# Design review: a helical minibinder for an Intrasporangium SnoaL-like protein

Target, a SnoaL-like domain-containing protein from Intrasporangium: MLADWVWRRQVAKVHAAFEALDADRLVQFWPDDVVVEFQPGTPMAGEWRGRAEVTALFRALFAQNVSLRATLHHVAVQRPWSPTGTCTALVEWSAVERGRDGHTLDVRLVSVAELRHWKTVRTRDFFFDVPGVAAHFATVDLPPRQATAPATPTAA

Starting binder, 66 residues: MSLEDEIKELLEKLFKKVDKVQEEDDDDESFTKLQSKALKAASELSSSDPEERKKGLETLKEIINS

The predicted pose of the binder on its target:
């Protein structure tokens, strides 16, 4: 199906930044107020707010790896086109990450991405192997994050 | 080469052009409009209605030739 092929191409660009271990490339088009959220039970659990915080996070996580190989399994997009670029994508993929300490992580995950203007405004990652993720990143010194409430009331 | 394969080649050219706009101009409005138009064309080309497929092909050609 042509729509599926198009969306797999778009996701492949994101996965290429992961495979390059290039945090700046990953976030280069993300808005300043992007939010990244990770599943509980991982060292990076919870919300990371703003492009500066998110970039620092990915630099720290990528620095643990000597390589990362991404495999895309499925893409489901709630609204695959819109005039404003507003949609939600569910991406099932796997990452094989070889750490600098010789630890190898082979994890399947689902990333839920919210887009506006075709740019990532929020991601939420769910891992099939939480203990494996925790072990792979156990020694990583995570950057600071702001002490901000997880939900902020929206003004109309 | 099938018709579907030919359309995929045109779509690849289209999205390479969209990618260049995003990378070179850093203009959110231009990128958003072009990407929305490109994705709409892909949706029209996937339609069971021959008239929708014609619209999608016309839009695809316009973007590639612009």
């Amino acid at each position: 199906m042509l729509a599926d092929w198009v969306w797999r191409r778009q996701v492949a660009k994101v996965h290429a930044a992961f495979e390059a271990l290039d945090a700046d490339r990953l976030v280069q088009f993300w808005p300043d107020d992007v939010v990244v959220e990770f599943q509980p039970g991982t060292p990076m659990a919870g919300e990371w707010r703003g492009r500066a915080e998110v970039t620092a996070l990915f630099r720290a996580l990528f620095a643990q790896n000597v390589s990362l190989r991404a495999t895309l399994h499925h893409v489901a997009v709630q609204r695959p086109w819109s005039p404003t670029g507003t949609c939600t994508a569910l991406v099932e993929w796997s990452a094989v990450e070889r750490g600098r300490d010789g630890h190898t992580l082979d994890v399947r995950l689902v990333s839920v991405a919210e887009l506006r203007h075709w740019k990532t405004v929020r991601t939420r990652d769910f891992f099939f192997d939480v203990p494996g993720v925790a072990a792979h990143f156990a020694t990583v010194d995570l950057p600071p994050r702001q002490a901000t409430a997880p939900a902020t009331p929206t003004a109309a | 080469m099938s018709l579907e394969d030919e359309i995929k080649e045109l779509l690849e050219k289209l999205f390479k052009k969209v990618d260049k706009v995003q990378e070179e101009d850093d203009d959110d409005e231009s990128f958003t409009k072009l990407q929305s138009k490109a994705l709409k064309a892909a949706s029209e080309l996937s339609s069971s209605d021959p008239e929708e497929r014609k619209k999608g092909l016309e839009t695809l050609k316009e973007i590639i030739n612009s």

The site comprised a helical stretch of the target (Leu2, Trp5, Val6, Trp7, Arg9, Gln10, Lys13), loop residues including Phe29, Trp81, Pro83, His117 and Trp118, and Lys119 on a strand. The binder's first helix lay mainly along the helical stretch, and its second faced mainly the loops.

All structures and binding changes here were computed, and none was measured experimentally. Each round was compared with the parent sequence, the best design up to that point.

## 1. Ser36→Val/Leu39→Arg

With Ser36→Val/Leu39→Arg, computed binding went down. In the binder's second helix, Ser36 had hydrogen-bonded to target Trp118 and the backbone of Ser82 and Pro83, while Leu39 lay against target Trp7, Trp81 and Trp118. The variant could not be placed reliably. Losing a hydroxyl or pushing a charge among the tryptophans could each have been responsible.

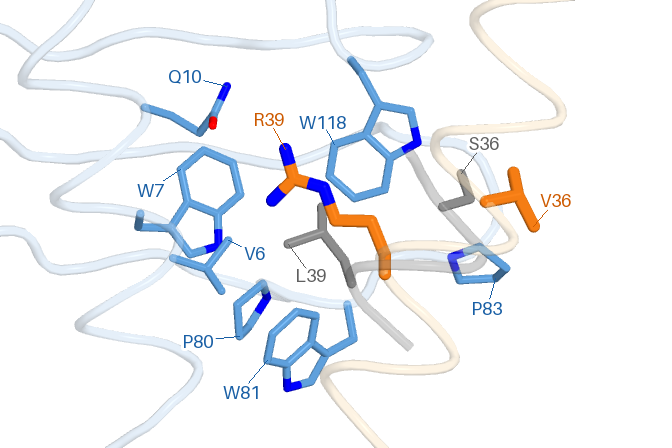
Leu39→Arg and Ser36→Val near target Trp7, Trp81, Pro83 and Trp118, with old side chains gray, new ones orange and target residues blue. These views use one predicted model apiece and draw its polar contacts as dashes; the discussion ignores those that don't recur across predictions.

## 2. Thr32→Ile/Ser43→Lys

Thr32→Ile/Ser43→Lys was superior by the score and became the parent sequence. In the second helix, Ile32 kept threonine's contact with target His117 but not with Thr84. Lys43 rested on target Trp81, which serine had only grazed. Binder Ala42 also reached that ring, while Lys40 left it. Extra nonpolar surface at either swapped position may have helped.

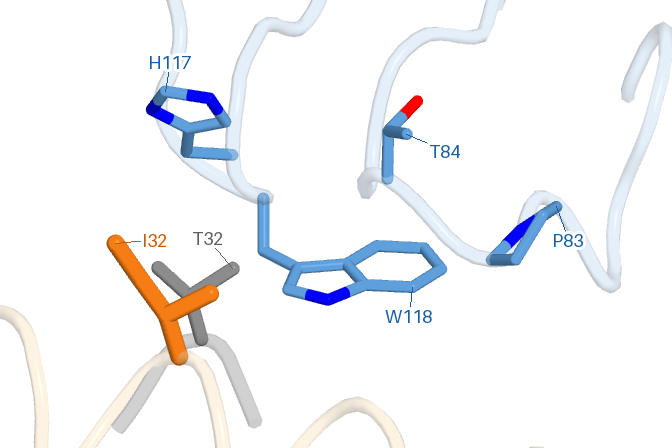
Thr32→Ile beside target Pro83, Thr84, His117 and Trp118.

## 3. Glu4→Met/Ser36→Thr

Computed binding rose with Glu4→Met/Ser36→Thr, and both swaps were kept. Glu4, early in the first helix, had made no lasting contact, whereas methionine touched target Met1 and Leu2. Thr36 preserved the hydrogen bond to target Trp118 and added packing against Pro83, plausibly through its methyl group. Their separate contributions were not resolved.

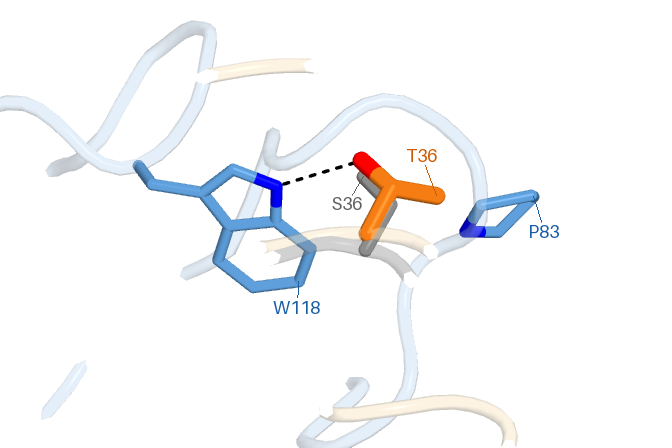
Ser36→Thr with target Pro83 and Trp118.

## 4. Lys8→Asp/Leu11→Met/Asp19→Gly

Lys8→Asp/Leu11→Met/Asp19→Gly sent computed binding sharply down, leaving no dependable model of the complex. All three positions lay in the first helix. Lys8 had leaned on target Trp5, Leu11 on Leu2 and Trp5, and Asp19 had formed salt bridges with Arg9 and Lys13. Aspartate offers a ring little nonpolar surface, and glycine both removes the charge and destabilizes helices, so several causes were possible.

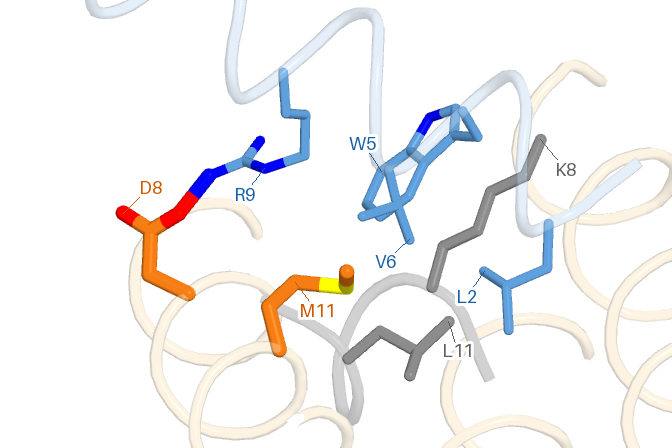
Leu11→Met and Lys8→Asp near target Leu2, Trp5, Val6 and Arg9.

## 5. Asp19→Asn/Ile32→Val

The pair Asp19→Asn/Ile32→Val was inferior by the score. Neutral Asn19 traded the salt bridges to target Arg9 and Lys13 for a hydrogen bond to Lys13, while Val32 still touched target His117. Binder Met4, Ile7 and Ser46 all lost contact with target Leu2. The missing charge seemed the likelier cause, although the smaller valine could have contributed.

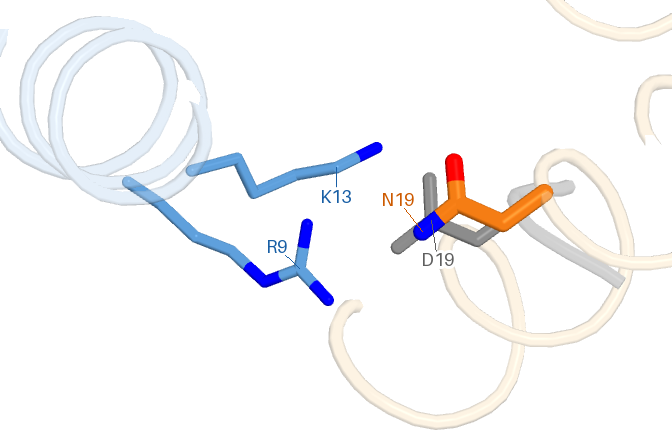
Asp19→Asn facing target Arg9 and Lys13.

## 6. Lys8→Leu

On its own, Lys8→Leu raised computed binding and was carried forward. Both side chains lay against target Trp5, but leucine probably suited the indole ring better, and it removed a positive charge from the neighborhood of target Arg9. The gain came even though binder Met4 and Ser46 slipped away from target Leu2.

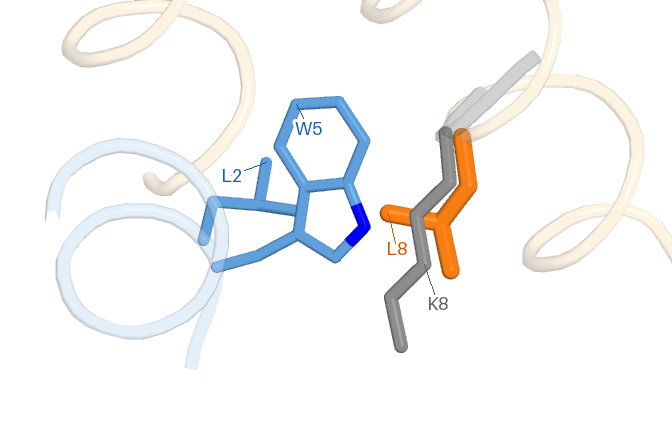
Lys8→Leu next to target Leu2 and Trp5.

## 7. Leu11→Ser/Thr36→Val

After Leu11→Ser/Thr36→Val, computed binding fell steeply and the binder's position became uncertain. Serine was presumably too small and polar to replace Leu11 against target Leu2 and Trp5. Valine matches threonine's shape but cannot make its hydrogen bond to target Trp118. As in round 1, Val36 came with another swap, so its own cost was unknown.

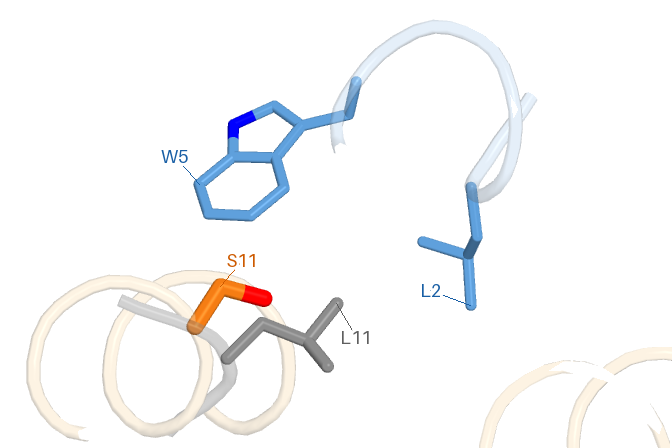
Leu11→Ser near target Leu2 and Trp5, with the variant laid onto the earlier design's pose.

## 8. Val18→Ala

Val18→Ala lowered computed binding. Neither side chain at this first-helix position touched the target steadily. Elsewhere, binder Phe31 lost target Lys119, while Phe15 gained target Trp5 and Glu23 gained Phe29. These shifts did not clearly explain the result; valine may have supported the binder's own packing.

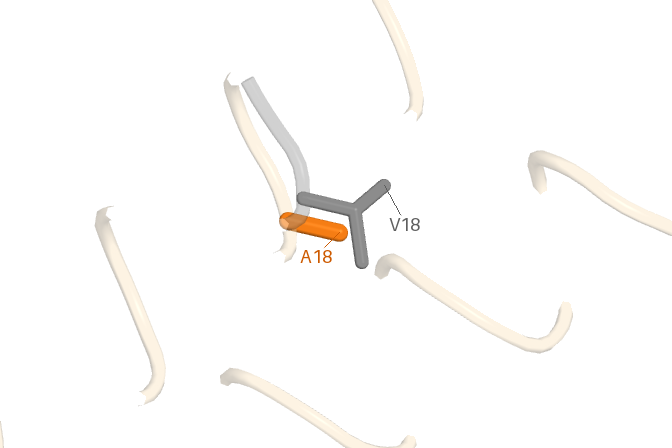
Val18→Ala, with no target residue close enough to be drawn.

## 9. Glu12→Phe/Phe15→Val/Ala42→Tyr

Glu12→Phe/Phe15→Val/Ala42→Tyr proved far inferior by the score, with no trustworthy binding arrangement. In the first helix, Glu12 had touched target Trp5 and formed a salt bridge with Arg9, and Phe15 had covered Val6 and Arg9. In the second, Ala42 had sat against target Trp81. The swaps removed a charge, shrank a large hydrophobic group and may have crowded Trp81, all at once.

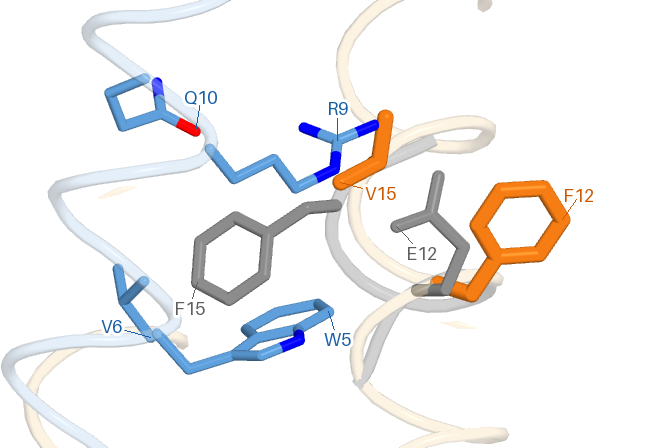
Phe15→Val and Glu12→Phe near target Trp5, Val6, Arg9 and Gln10, with the variant laid onto the earlier design's pose.

## 10. Phe31→Leu/Gln35→Arg

A large drop in computed binding followed Phe31→Leu/Gln35→Arg. Both original second-helix residues had rested on target Trp118, and Phe31 also on Lys119. The variant gave no reliable complex to inspect. Leucine may have covered less than the aromatic ring, or arginine may have been unwelcome near the positive target Lys119.

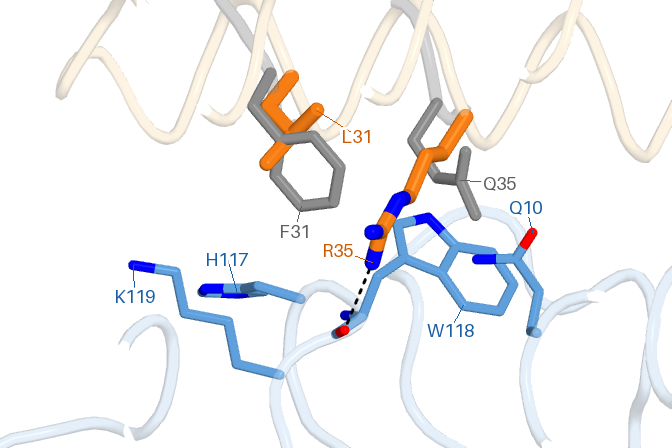
Gln35→Arg and Phe31→Leu near target Gln10, His117, Trp118 and Lys119.

## 11. Glu12→Asp/Asp28→Ser/Leu39→Trp

Computed binding declined with Glu12→Asp/Asp28→Ser/Leu39→Trp. Asp12 kept the salt bridge to target Arg9 but no longer packed against it. Ser28, in the second helix, gave up the salt bridge to target Lys119, and binder Phe31 lost that lysine too. Trp39 added target Val6 and Trp7 to leucine's partners, Trp81 and Trp118. Either the losses outweighed this wider contact or the bulky ring fitted poorly.

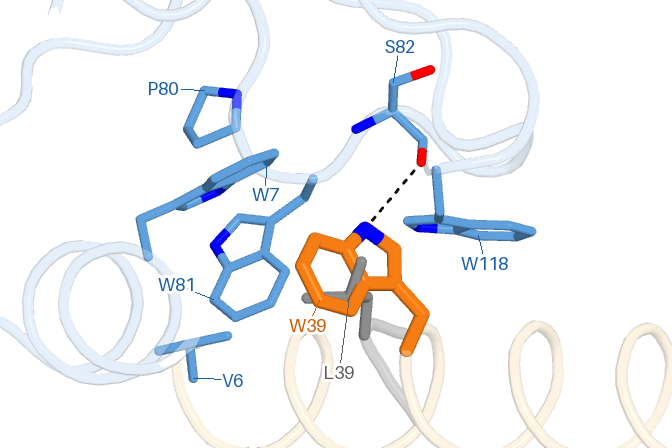
Leu39→Trp among target Val6, Trp7, Trp81 and Trp118.

## 12. Glu12→Asp/Phe15→Asn

Glu12→Asp/Phe15→Asn was markedly inferior by the score, and the binder could not be positioned with confidence. Asp12 had still reached target Arg9 in round 11, so suspicion fell more on Asn15. A small polar amide is a poor substitute for a phenyl ring lying over target Val6 and the stem of Arg9.

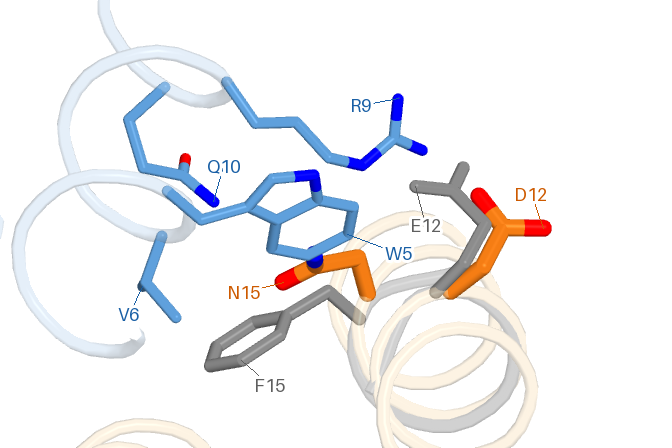
Phe15→Asn and Glu12→Asp near target Trp5, Val6, Arg9 and Gln10.

## 13. Glu58→Lys

Glu58→Lys left computed binding essentially unchanged and was not adopted. The position lay in the binder's third helix, where neither residue held a target contact, which probably explains why reversing the charge mattered so little. Binder Ser46 regained target Leu2 without evident benefit.

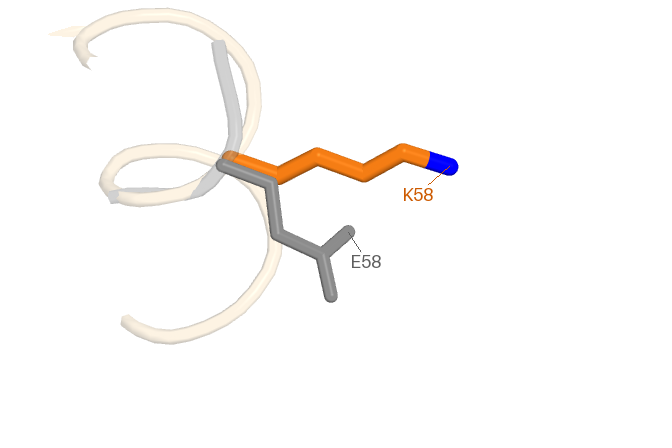
Glu58→Lys, with no target residue near enough to be shown.

## 14. Glu12→Arg/Gln22→Glu/Lys43→Arg

With Glu12→Arg/Gln22→Glu/Lys43→Arg, computed binding went far down. Arg12 still touched target Trp5 but lost both packing and the salt bridge with Arg9. Glu22, late in the first helix, stayed on target Phe29 and gained a salt bridge to Lys119, while Arg43 remained on Trp81. Placing a positive charge beside target Arg9 was the most plausible harm, though it was not isolated.

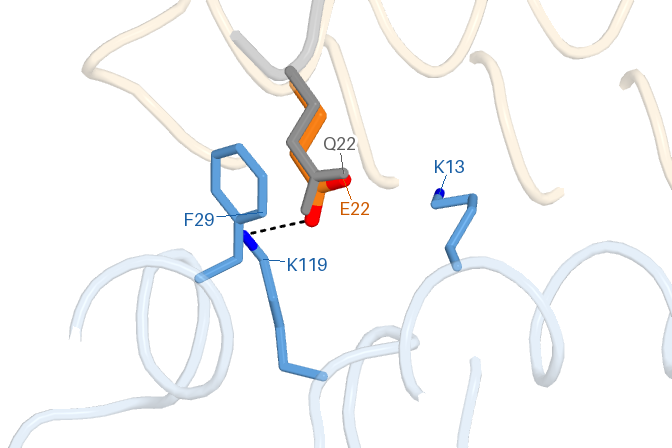
Gln22→Glu with target Lys13, Phe29 and Lys119.

## 15. Leu11→Phe

The single swap Leu11→Phe was inferior by the score. Phenylalanine met the same target residues as leucine, Leu2 and Trp5. Binder Leu39 gained target Val6, and Met4 lost target Met1. The contacts alone did not account for the decline, but the rigid ring may have fitted this spot less well than leucine.

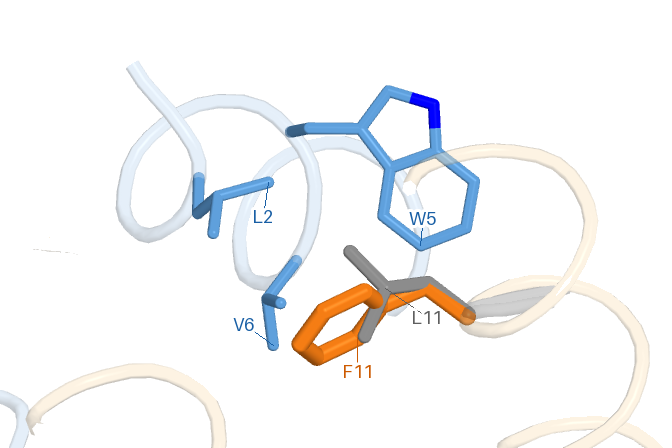
Leu11→Phe near target Leu2, Trp5 and Val6.

## 16. Phe15→Leu/Leu45→Ile

Computed binding dropped heavily with Phe15→Leu/Leu45→Ile. Leu15 retained target Val6 and Arg9 and added Trp5. Ile45, in the second helix, settled against target Leu2, which leucine had only brushed. Binder Thr36 and Leu39 also gained contacts, while Asp28 stopped packing against target Lys119. The contacts offered little explanation, but every variant lacking Phe15 had fared very poorly, suggesting that its ring mattered.

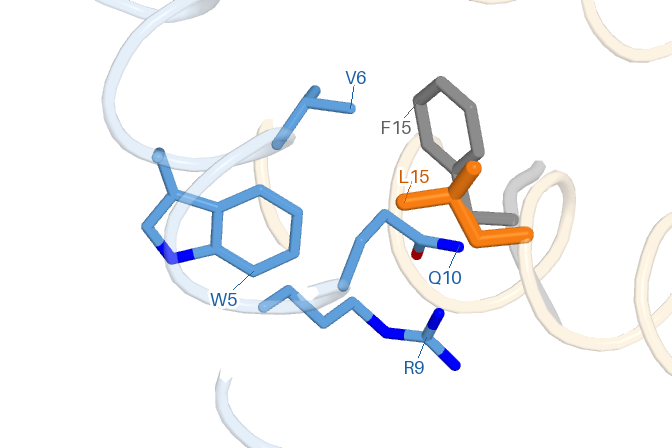
Phe15→Leu near target Trp5, Val6, Arg9 and Gln10.

## 17. Gln35→Met

Gln35→Met was about level by the score, so the parent sequence stood. Methionine kept the contact with target Trp118 and added Gln10, while binder Phe31 lost target Lys119. Glutamine's amide was apparently dispensable when replaced by an uncharged side chain of similar length.

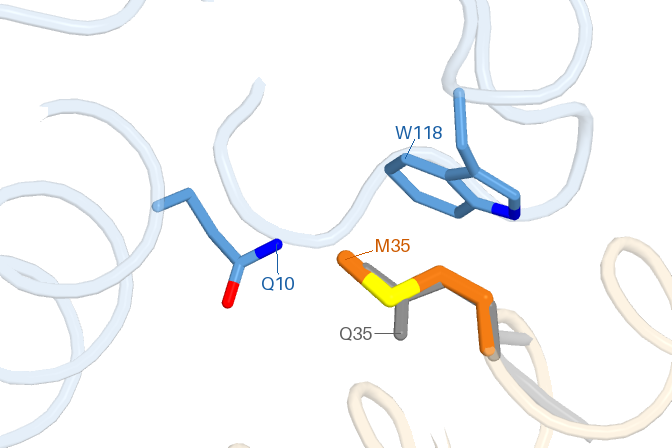
Gln35→Met with target Gln10 and Trp118.

## 18. Phe31→Trp/Leu39→Met/Leu45→Ser

Phe31→Trp/Leu39→Met/Leu45→Ser moved computed binding up, and all three swaps were kept. Trp31 presented a larger ring to the same target residues, Trp118 and Lys119. Met39 reached target Val6 and Trp7 as well as Trp81 and Trp118, as Trp39 had, but with a flexible chain that may have fitted more easily. Ser45, like leucine, only skimmed target Leu2, and binder Ser46 regained that residue. No one swap could be credited.

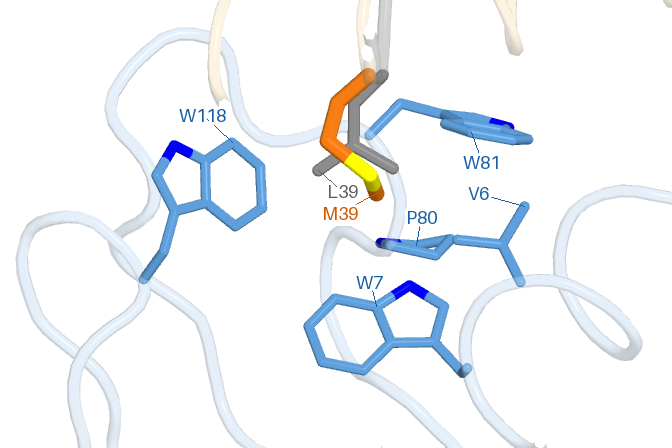
Leu39→Met among target Val6, Trp7, Trp81 and Trp118.

## The best design

Round 18 gave the best design overall: MSLMDEILELLEKLFKKVDKVQEEDDDDESWIKLQTKAMKAAKESSSSDPEERKKGLETLKEIINS

It carried Glu4→Met/Lys8→Leu/Phe31→Trp/Thr32→Ile/Ser36→Thr/Leu39→Met/Ser43→Lys/Leu45→Ser. It was far superior to the start by the score, and its interface was predicted with confidence.

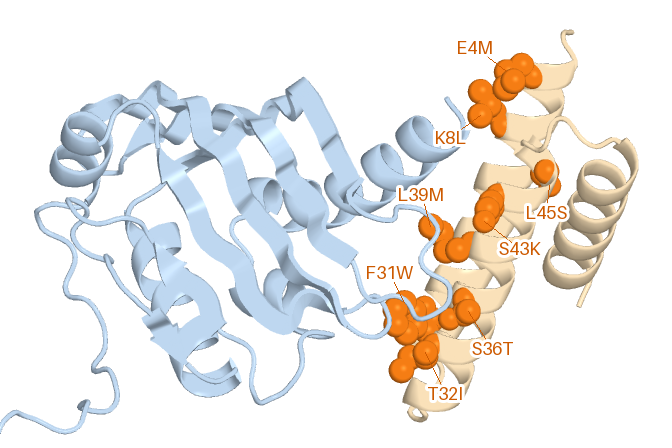
The final complex, with the target pale blue, the binder pale orange and side chains that differ from the start as orange spheres.

## What the target wants

On the binder's first helix, the predictions favored leucines at 8 and 11 against target Trp5, with Ile7 and Leu11 covering Leu2, and phenylalanine at 15 over Val6 and Arg9. They also favored acidic side chains facing the target's positive charges: Glu12 at Arg9, and Asp19 at Arg9 and Lys13.

On the second helix, they favored Asp28 at target Lys119, an aromatic ring at 31 against Trp118 and Lys119, and isoleucine at 32 by His117. Position 35 accepted glutamine or methionine, and 36 did best with a hydroxyl for Trp118. Flexible Met39 suited the patch formed by target Val6, Trp7, Trp81 and Trp118, with binder Ala42 and Lys43 also on Trp81.

The predictions disfavored variants that removed those acidic groups, replaced Phe15 or put arginine at 12, 35 or 39. That evidence came from combined swaps, as did most of the gains; only Leu8 helped in isolation. Enlarging Leu11 or trimming Val18 each lowered computed binding alone, and additional contacts did not guarantee a better prediction.